# Changes to a minibinder against an Actinomycetaceae ATP-binding protein

The target was an ATP-binding protein from Actinomycetaceae, or possibly one domain of it.

Target sequence: MIIQIGITGVTRELSFEVKMSEDELFSKVREALEGKTNLEFTDAKERRVIIPSDKLGYVLVAESKRGPVGFTV

Starting binder sequence: SRDERFEEQIRQVRRALRRILEEGARAARFNAIDLQPGQVAALRELLREVRAVARRARLRRVEFFVADDEGAVFLDDDELEEYLRRRS

Modelled complex:
Amino acid sequence: MIIQIGITGVTRELSFEVKMSEDELFSKVREALEGKTNLEFTDAKERRVIIPSDKLGYVLVAESKRGPVGFTV
Amino acid sequence: SRDERFEEQIRQVRRALRRILEEGARAARFNAIDLQPGQVAALRELLREVRAVARRARLRRVEFFVADDEGAVFLDDDELEEYLRRRS
């Protein structure tokens, strides 16, 4: 699943591939925002991602069409 | 200030809308919106923009995280409209 995260104060959004479901992702986002903690997850390349909840501008779940076509552009 | 924070939150929502129109998405969640009484009209205008984009892009999930003096809550677009009506 491809997600895009807008960071407060940064014009460039971040893009990640993750193996979790949409519901799992949004539960993690809810927990981080409600608890004022970090959004934390591991991407599909096994890299740890940590984003303070006060820096989250938005989270988008991309169309299920993904990177194979997108990486050429 | 809280006015500057609200304006940044609105700007972030509009950036997300532009991305959705250009590249598509199936779900969106927008971060905390710190709502003060003078900001209800602006947030209602933003909700109109979000709904127009959601219809065009056929988003199946749009959520807002809203914080006010009584706490913080996640609202979908229908719940947010009712929330804003109660505060008007």

All structures and effects on binding came from a prediction model's assessment of the interface, and none was measured.

Design 1. Phe30Ser, compared with the reference (the best binder so far, initially the starting sequence), was predicted to reduce affinity. In the binder's first strand, Phe30 had rested against target Tyr58. With serine the model found no reliable pose, suggesting that the aromatic ring helped seat the strand.

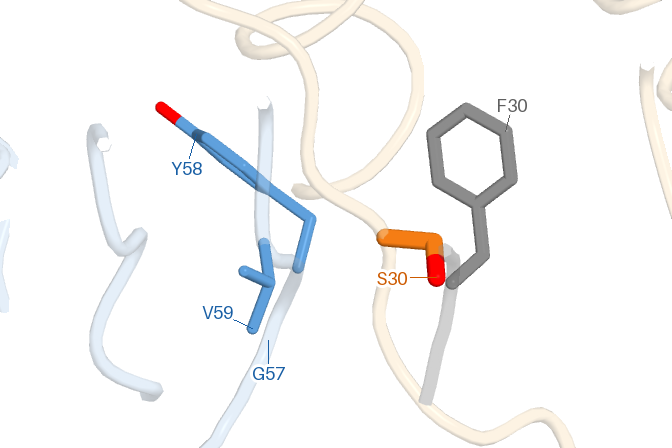
Phe30Ser, overlaid on the earlier pose near target Gly57, Tyr58 and Val59, with the old side chain gray, the new one orange and target residues blue. Only one of the repeated predictions is pictured each time, with dashes for its possible hydrogen bonds; the description keeps to bonds found in a majority of the models.

Design 2. In comparison to the reference, the binder carrying Gln12Met, Ala16Val, Arg19Ala and Phe65Leu showed a predicted loss of affinity. In the first helix, Gln12 had hydrogen-bonded to the backbone of target Ile7, Ala16 had met target Tyr58 and Leu60, and Arg19 had formed a salt bridge with target Glu13. Second-strand Phe65 had covered target Leu33 and Glu34. The new pose was uncertain, and no single change could be blamed.

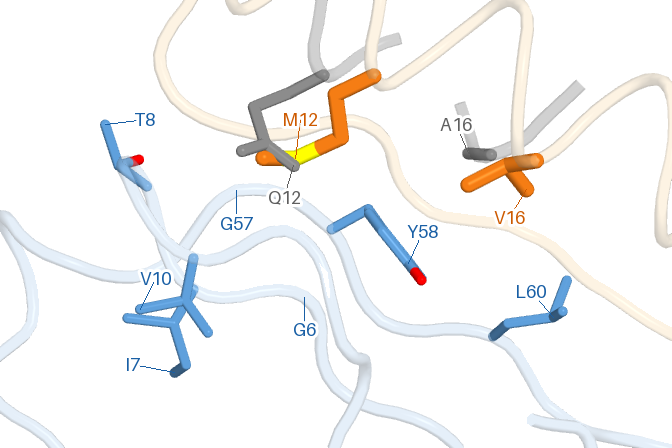
Gln12Met and Ala16Val near target Ile7, Tyr58 and Leu60.

Design 3. In silico, Glu8Gln, Arg19Lys, Ile20Met and Phe30Trp together lowered affinity. The original helix residues had engaged target Thr8, Glu13 and Leu60, respectively, and Phe30 had met target Tyr58. Although each replacement was chemically similar, no dependable pose emerged to explain the loss.

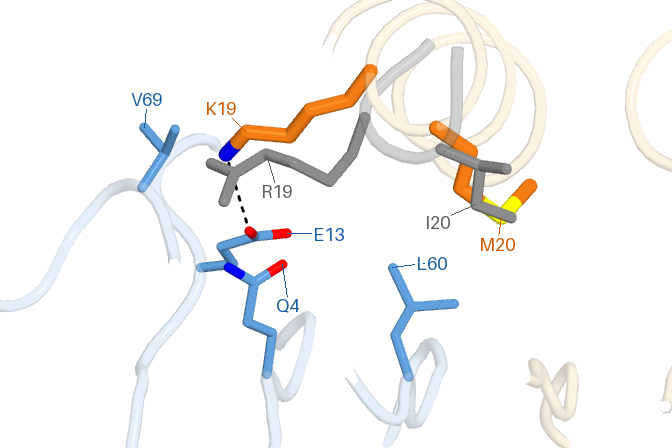
Arg19Lys and Ile20Met near target Gln4, Glu13 and Leu60.

Design 4. Carrying Gln12Leu, Ala25Val and Arg26Asn, the binder was expected to attach about as firmly as the reference. Leu12 traded a hydrogen bond for packing against target Gly6 through Thr8 and Tyr58, while Val25, in a loop, reached target Leu60. First-strand Asn26 lost the salt bridge to target Glu22 but kept the backbone bond to target Val61. Gains and losses may have cancelled, and the reference stood.

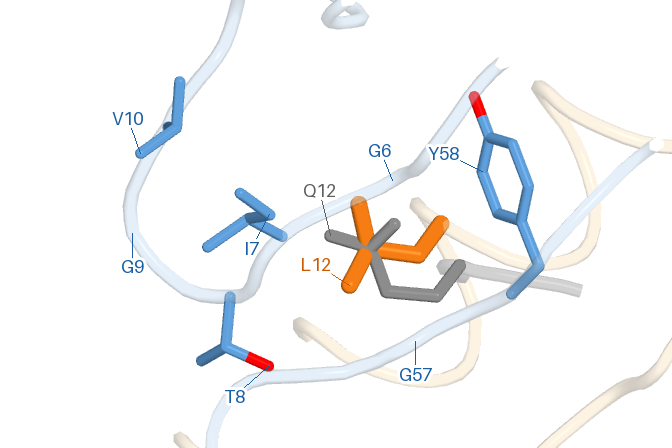
Gln12Leu near target Gly6, Ile7, Thr8 and Tyr58.

Design 5. Glu8Leu, Arg19His, Ala28Met and Arg29Leu, compared with the reference, were predicted to enhance affinity greatly. Along the helix, Leu8 stayed against target Thr8, and His19 hydrogen-bonded to target Gln4 and Glu13. In the first strand, Met28 reached target Leu60, and Leu29 nestled against target Phe26 and Val29. Arg29 had lain near target Arg30, which now formed a salt bridge with binder Glu63. Relief of charge repulsion plausibly helped, although no change was isolated. This design became the reference.

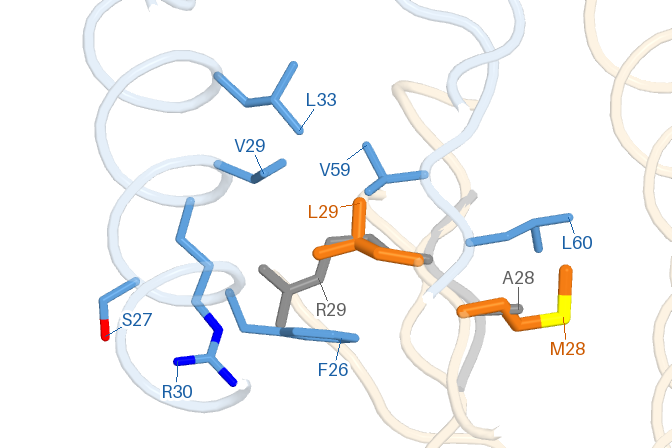
Arg29Leu and Ala28Met near target Phe26, Val29, Arg30 and Leu60.

Design 6. In comparison to the reference, the binder carrying Gly24Ser showed a computed loss of affinity. This loop residue had only grazed target Glu63, whereas serine pressed against it and added a backbone hydrogen bond. The contacts did not explain the loss; the loop may have needed glycine's conformational freedom.

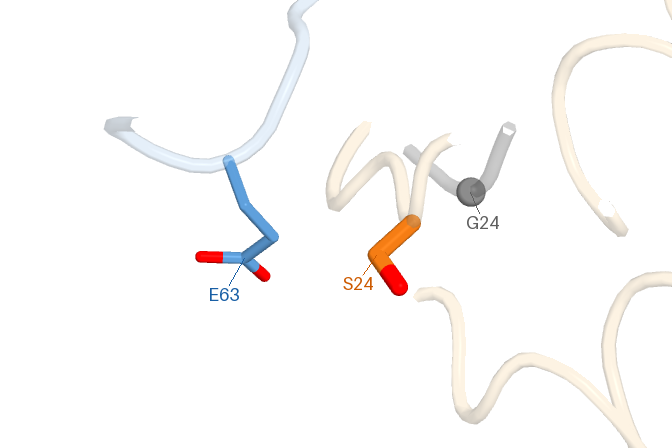
Gly24Ser beside target Glu63.

Design 7. In silico, Ala16Leu, Ile20Phe, Arg26Gln and Arg60His lowered affinity sharply. Ala16 and Ile20 had touched target Tyr58 and Leu60, Arg26 had lain against target Glu63, and loop residue Arg60 had paired with target Glu22. The binder could no longer be placed reliably. Crowding beneath the helix or loss of the salt bridge could have contributed.

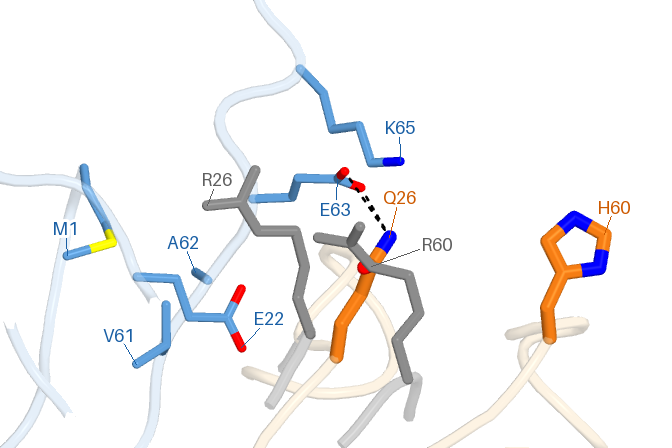
Arg26Gln and Arg60His near target Glu22, Val61 and Glu63.

Design 8. Carrying Phe74Ser, the binder was predicted to attach less firmly than the reference. From the third strand, Phe74 had spread over Arg30, Leu33 and Glu34 of a target helix. Serine made no lasting contact, and binder Phe65 shifted from target Glu34 toward Arg30. In this background, the ring apparently supplied useful coverage.

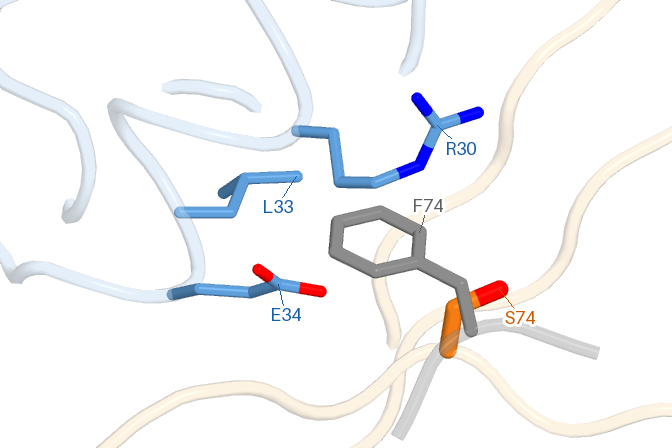
Phe74Ser near target Arg30, Leu33 and Glu34.

Design 9. Arg26Ile, compared with the reference, was predicted to reduce affinity greatly. Isoleucine kept the backbone bond to target Val61 but leaned on that residue instead of target Glu63, and binder Arg15 left target Thr11. These shifts hardly explained so large a loss. Since asparagine had been tolerated in design 4, this site near acidic target residues may have preferred a polar side chain.

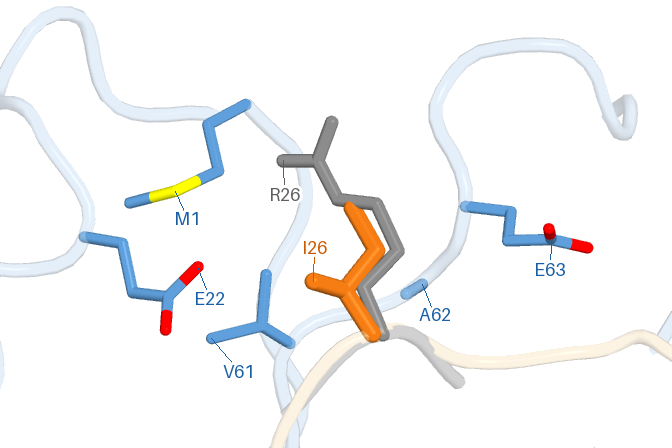
Arg26Ile near target Glu22, Val61 and Glu63.

Design 10. In comparison to the reference, the binder carrying Ala25Lys, Ala27Ile and Leu29Phe showed a modelled loss of affinity. Lys25 found no stable partner. Positions 27 and 29 both lost contact with target Phe26, along with their backbone bonds to target Val61 and Val59. The larger side chains may together have pried the paired strands apart.

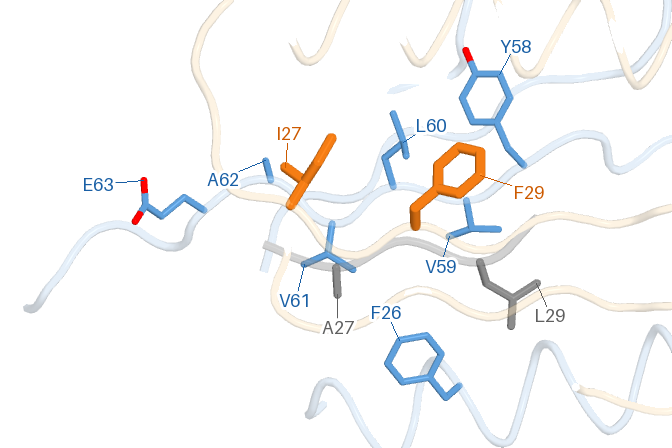
Leu29Phe and Ala27Ile near target Phe26, Val59 and Val61.

Design 11. In silico, Phe65Thr lowered affinity relative to the reference. Phenylalanine had spanned target Leu33 and Glu34, whereas threonine reached only Leu33. A smaller, partly polar side chain probably covered this patch less well.

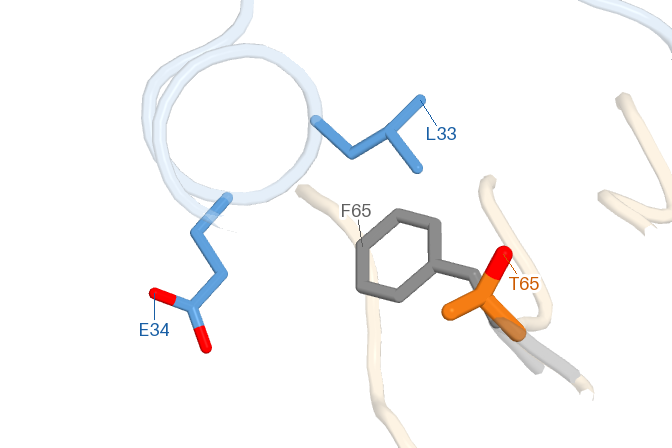
Phe65Thr beside target Leu33 and Glu34.

Design 12. Carrying Met28Ala, the binder was expected to attach more firmly, and it became the reference. Methionine had leaned on target Leu60, which the restored alanine merely brushed. The contacts offered no clear explanation, though less bulk may have eased the strand's fit. Design 5 had apparently gained despite Met28.

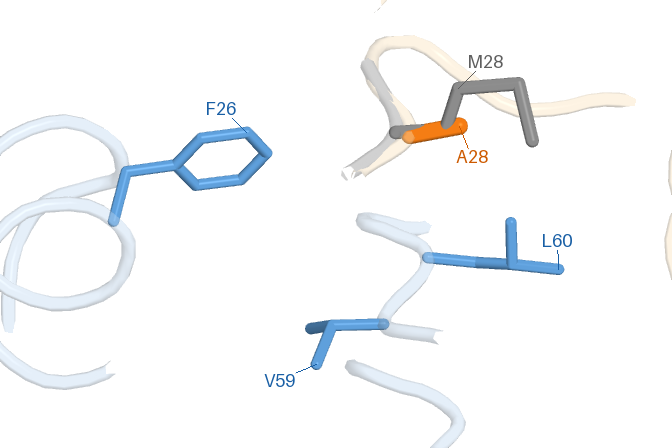
Met28Ala near target Phe26, Val59 and Leu60.

Design 13. Ala16Gly, compared with the reference, was predicted roughly to preserve affinity and was not retained. Removing the methyl group loosened the helix's contact with target Tyr58 and Leu60, while binder Gln12 shifted its packing from target Tyr58 to Ile7. The methyl group thus seemed dispensable.

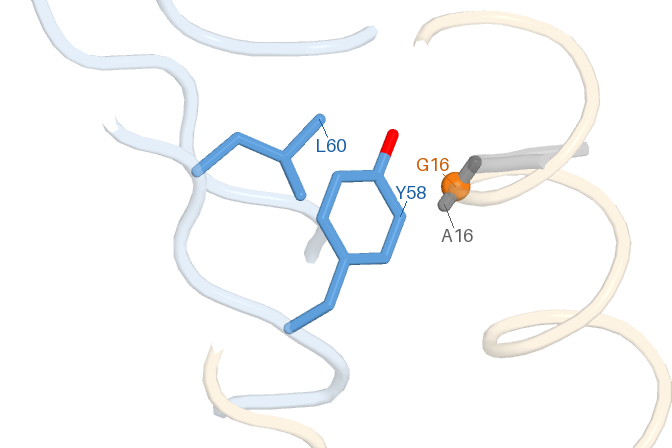
Ala16Gly beside target Tyr58 and Leu60.

Design 14. In comparison to the reference, the binder carrying Arg15Met, Ala28Leu and Arg61Ser showed a large predicted loss of affinity. Helix residue Arg15 had touched target Thr11, and second-strand Arg61 had formed salt bridges with target Glu22 and Asp23. No convincing pose remained. Losing that charge pairing and restoring bulk at position 28 were both plausible causes.

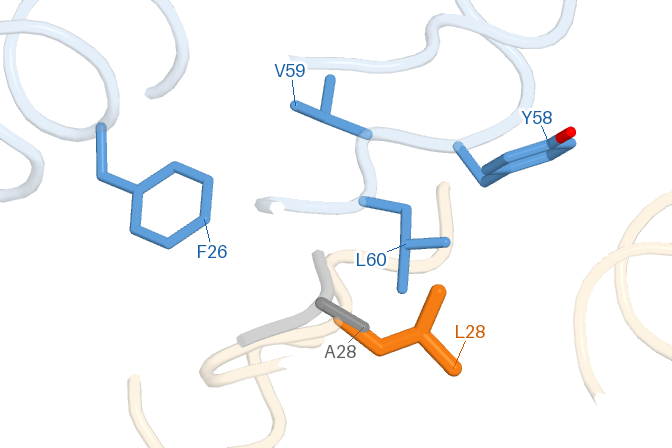
Ala28Leu near target Phe26, Val59 and Leu60.

Design 15. In silico, Gln12Ala, Phe65Val and Ala72Val raised affinity, and all were carried forward. Ala12 gave up the bond to target Ile7 but stayed against Tyr58, while binder Gln9 gained a hydrogen bond to target Thr8. Val65 retained only target Leu33, but third-strand Val72 reached Glu34, which Ala72 had not. The valines may have shared the role of Phe65, although individual contributions were unresolved.

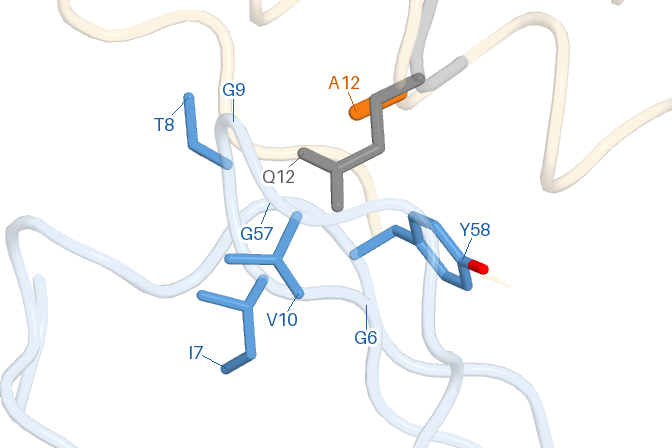
Gln12Ala near target Ile7, Thr8 and Tyr58.

Design 16. Carrying Gln9Asn, the binder was predicted to attach less firmly than the reference. From the first helix, glutamine had hydrogen-bonded to target Thr8 and the backbone of target Gly57. Asparagine, one methylene shorter, scarcely reached Thr8, suggesting that length mattered as well as the amide.

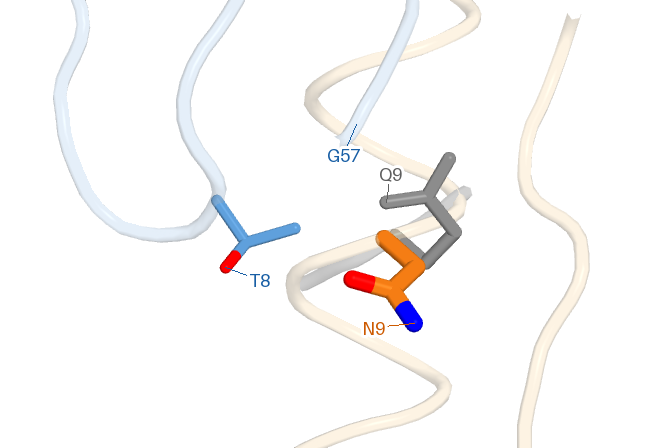
Gln9Asn near target Thr8 and Gly57.

Design 17. Phe74Ser, compared with the reference, was predicted to enhance affinity and was retained. Serine kept contact with target Arg30 but gave up Glu34, and binder Gln9 lost its bond to target Thr8. The contacts did not explain the gain. However, Val72 now covered target Glu34, and Phe74 had already left target Leu33, so the ring that helped in design 8 may have become redundant.

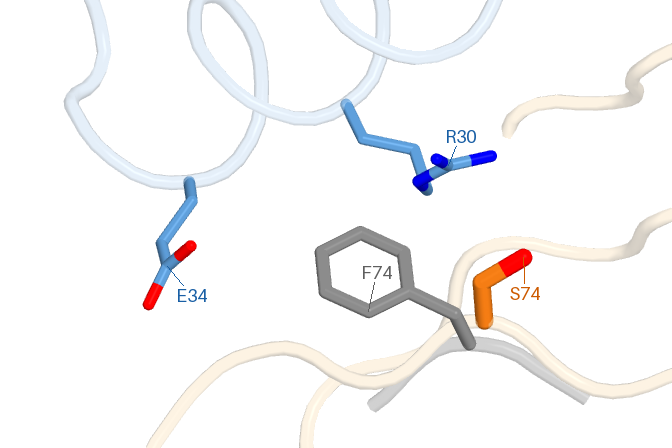
Phe74Ser near target Arg30 and Glu34.

Design 18. In comparison to the reference, the binder carrying Ala16Pro showed a computed loss of affinity. Proline kept target Tyr58 but lost Leu60, and binder Ala12, Arg15 and His19 lost contacts with target Tyr58, Ile7 and Gln4, respectively. Lacking a backbone amide hydrogen, proline probably distorted the helix.

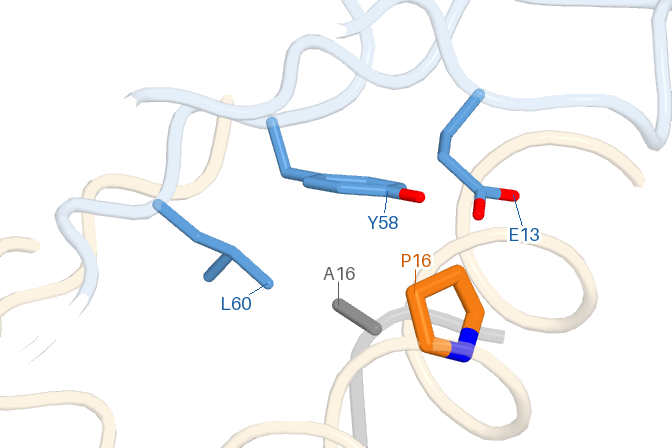
Ala16Pro near target Glu13, Tyr58 and Leu60.

Design 19. In silico, Ala12Gln, Ala25Val and Arg61Gly lowered affinity steeply. Ala12 had met target Tyr58, Ala25 had skimmed target Val61 through Glu63, and Arg61 had paired with target Glu22 and Asp23. The model could not settle on a pose. Because Gln12 and Val25 had been tolerated earlier, losing Arg61 was the likeliest cause, though it was never tested alone.

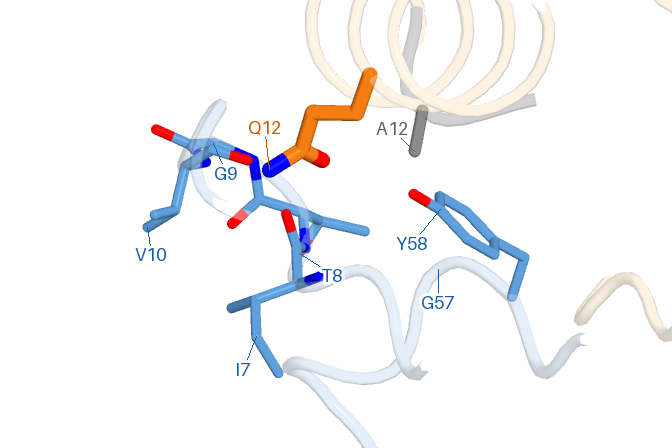
Ala12Gln, overlaid on the earlier pose near target Ile7, Thr8 and Tyr58.

Design 17 was the best overall, with a confidently modelled interface and predicted binding far stronger than at the start. It carried Glu8Leu, Gln12Ala, Arg19His, Arg29Leu, Phe65Val, Ala72Val and Phe74Ser.

Final binder sequence: SRDERFELQIRAVRRALRHILEEGARAALFNAIDLQPGQVAALRELLREVRAVARRARLRRVEFVVADDEGVVSLDDDELEEYLRRRS

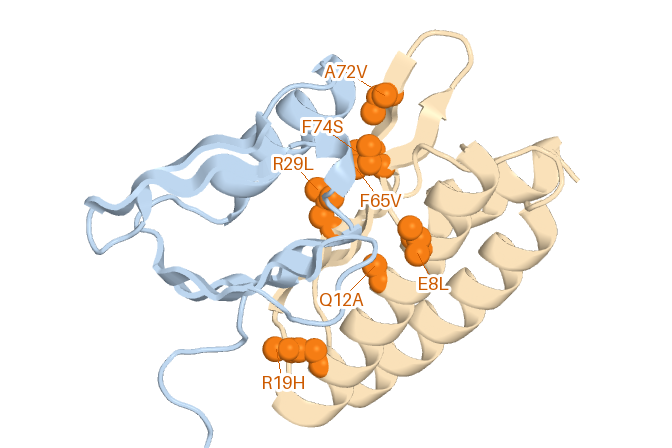
The final complex, with the target pale blue, the binder pale orange and side chains differing from the start as orange spheres.

The predictions favored a binder whose residues 26, 27, 29 and 31 paired through their backbones with target Gly57, Val59 and Val61. Along this strand they favored arginine or another polar residue at 26, alanine at 27 and 28, leucine at 29 against target Phe26, and phenylalanine at 30 against target Tyr58. The preferred helix offered glutamine at 9, small residues at 12 and 16 over target Tyr58, histidine at 19 toward target Glu13, and isoleucine at 20 on target Leu60, although several of these choices were tested only in combination.

Complementary charges accompanied the best predictions, with binder Arg61 facing target Glu22 and Asp23, and binder Glu63 facing target Arg30. Target Leu33 and Glu34 appeared to need nonpolar cover, from valines at 65 and 72 or phenylalanines at 65 and 74; serine at 74 was favored only in the design with the valines. The predictions argued against proline at 16, serine at 24 or 30, isoleucine at 26, added bulk at 27 to 29 and, less certainly, removal of Arg61.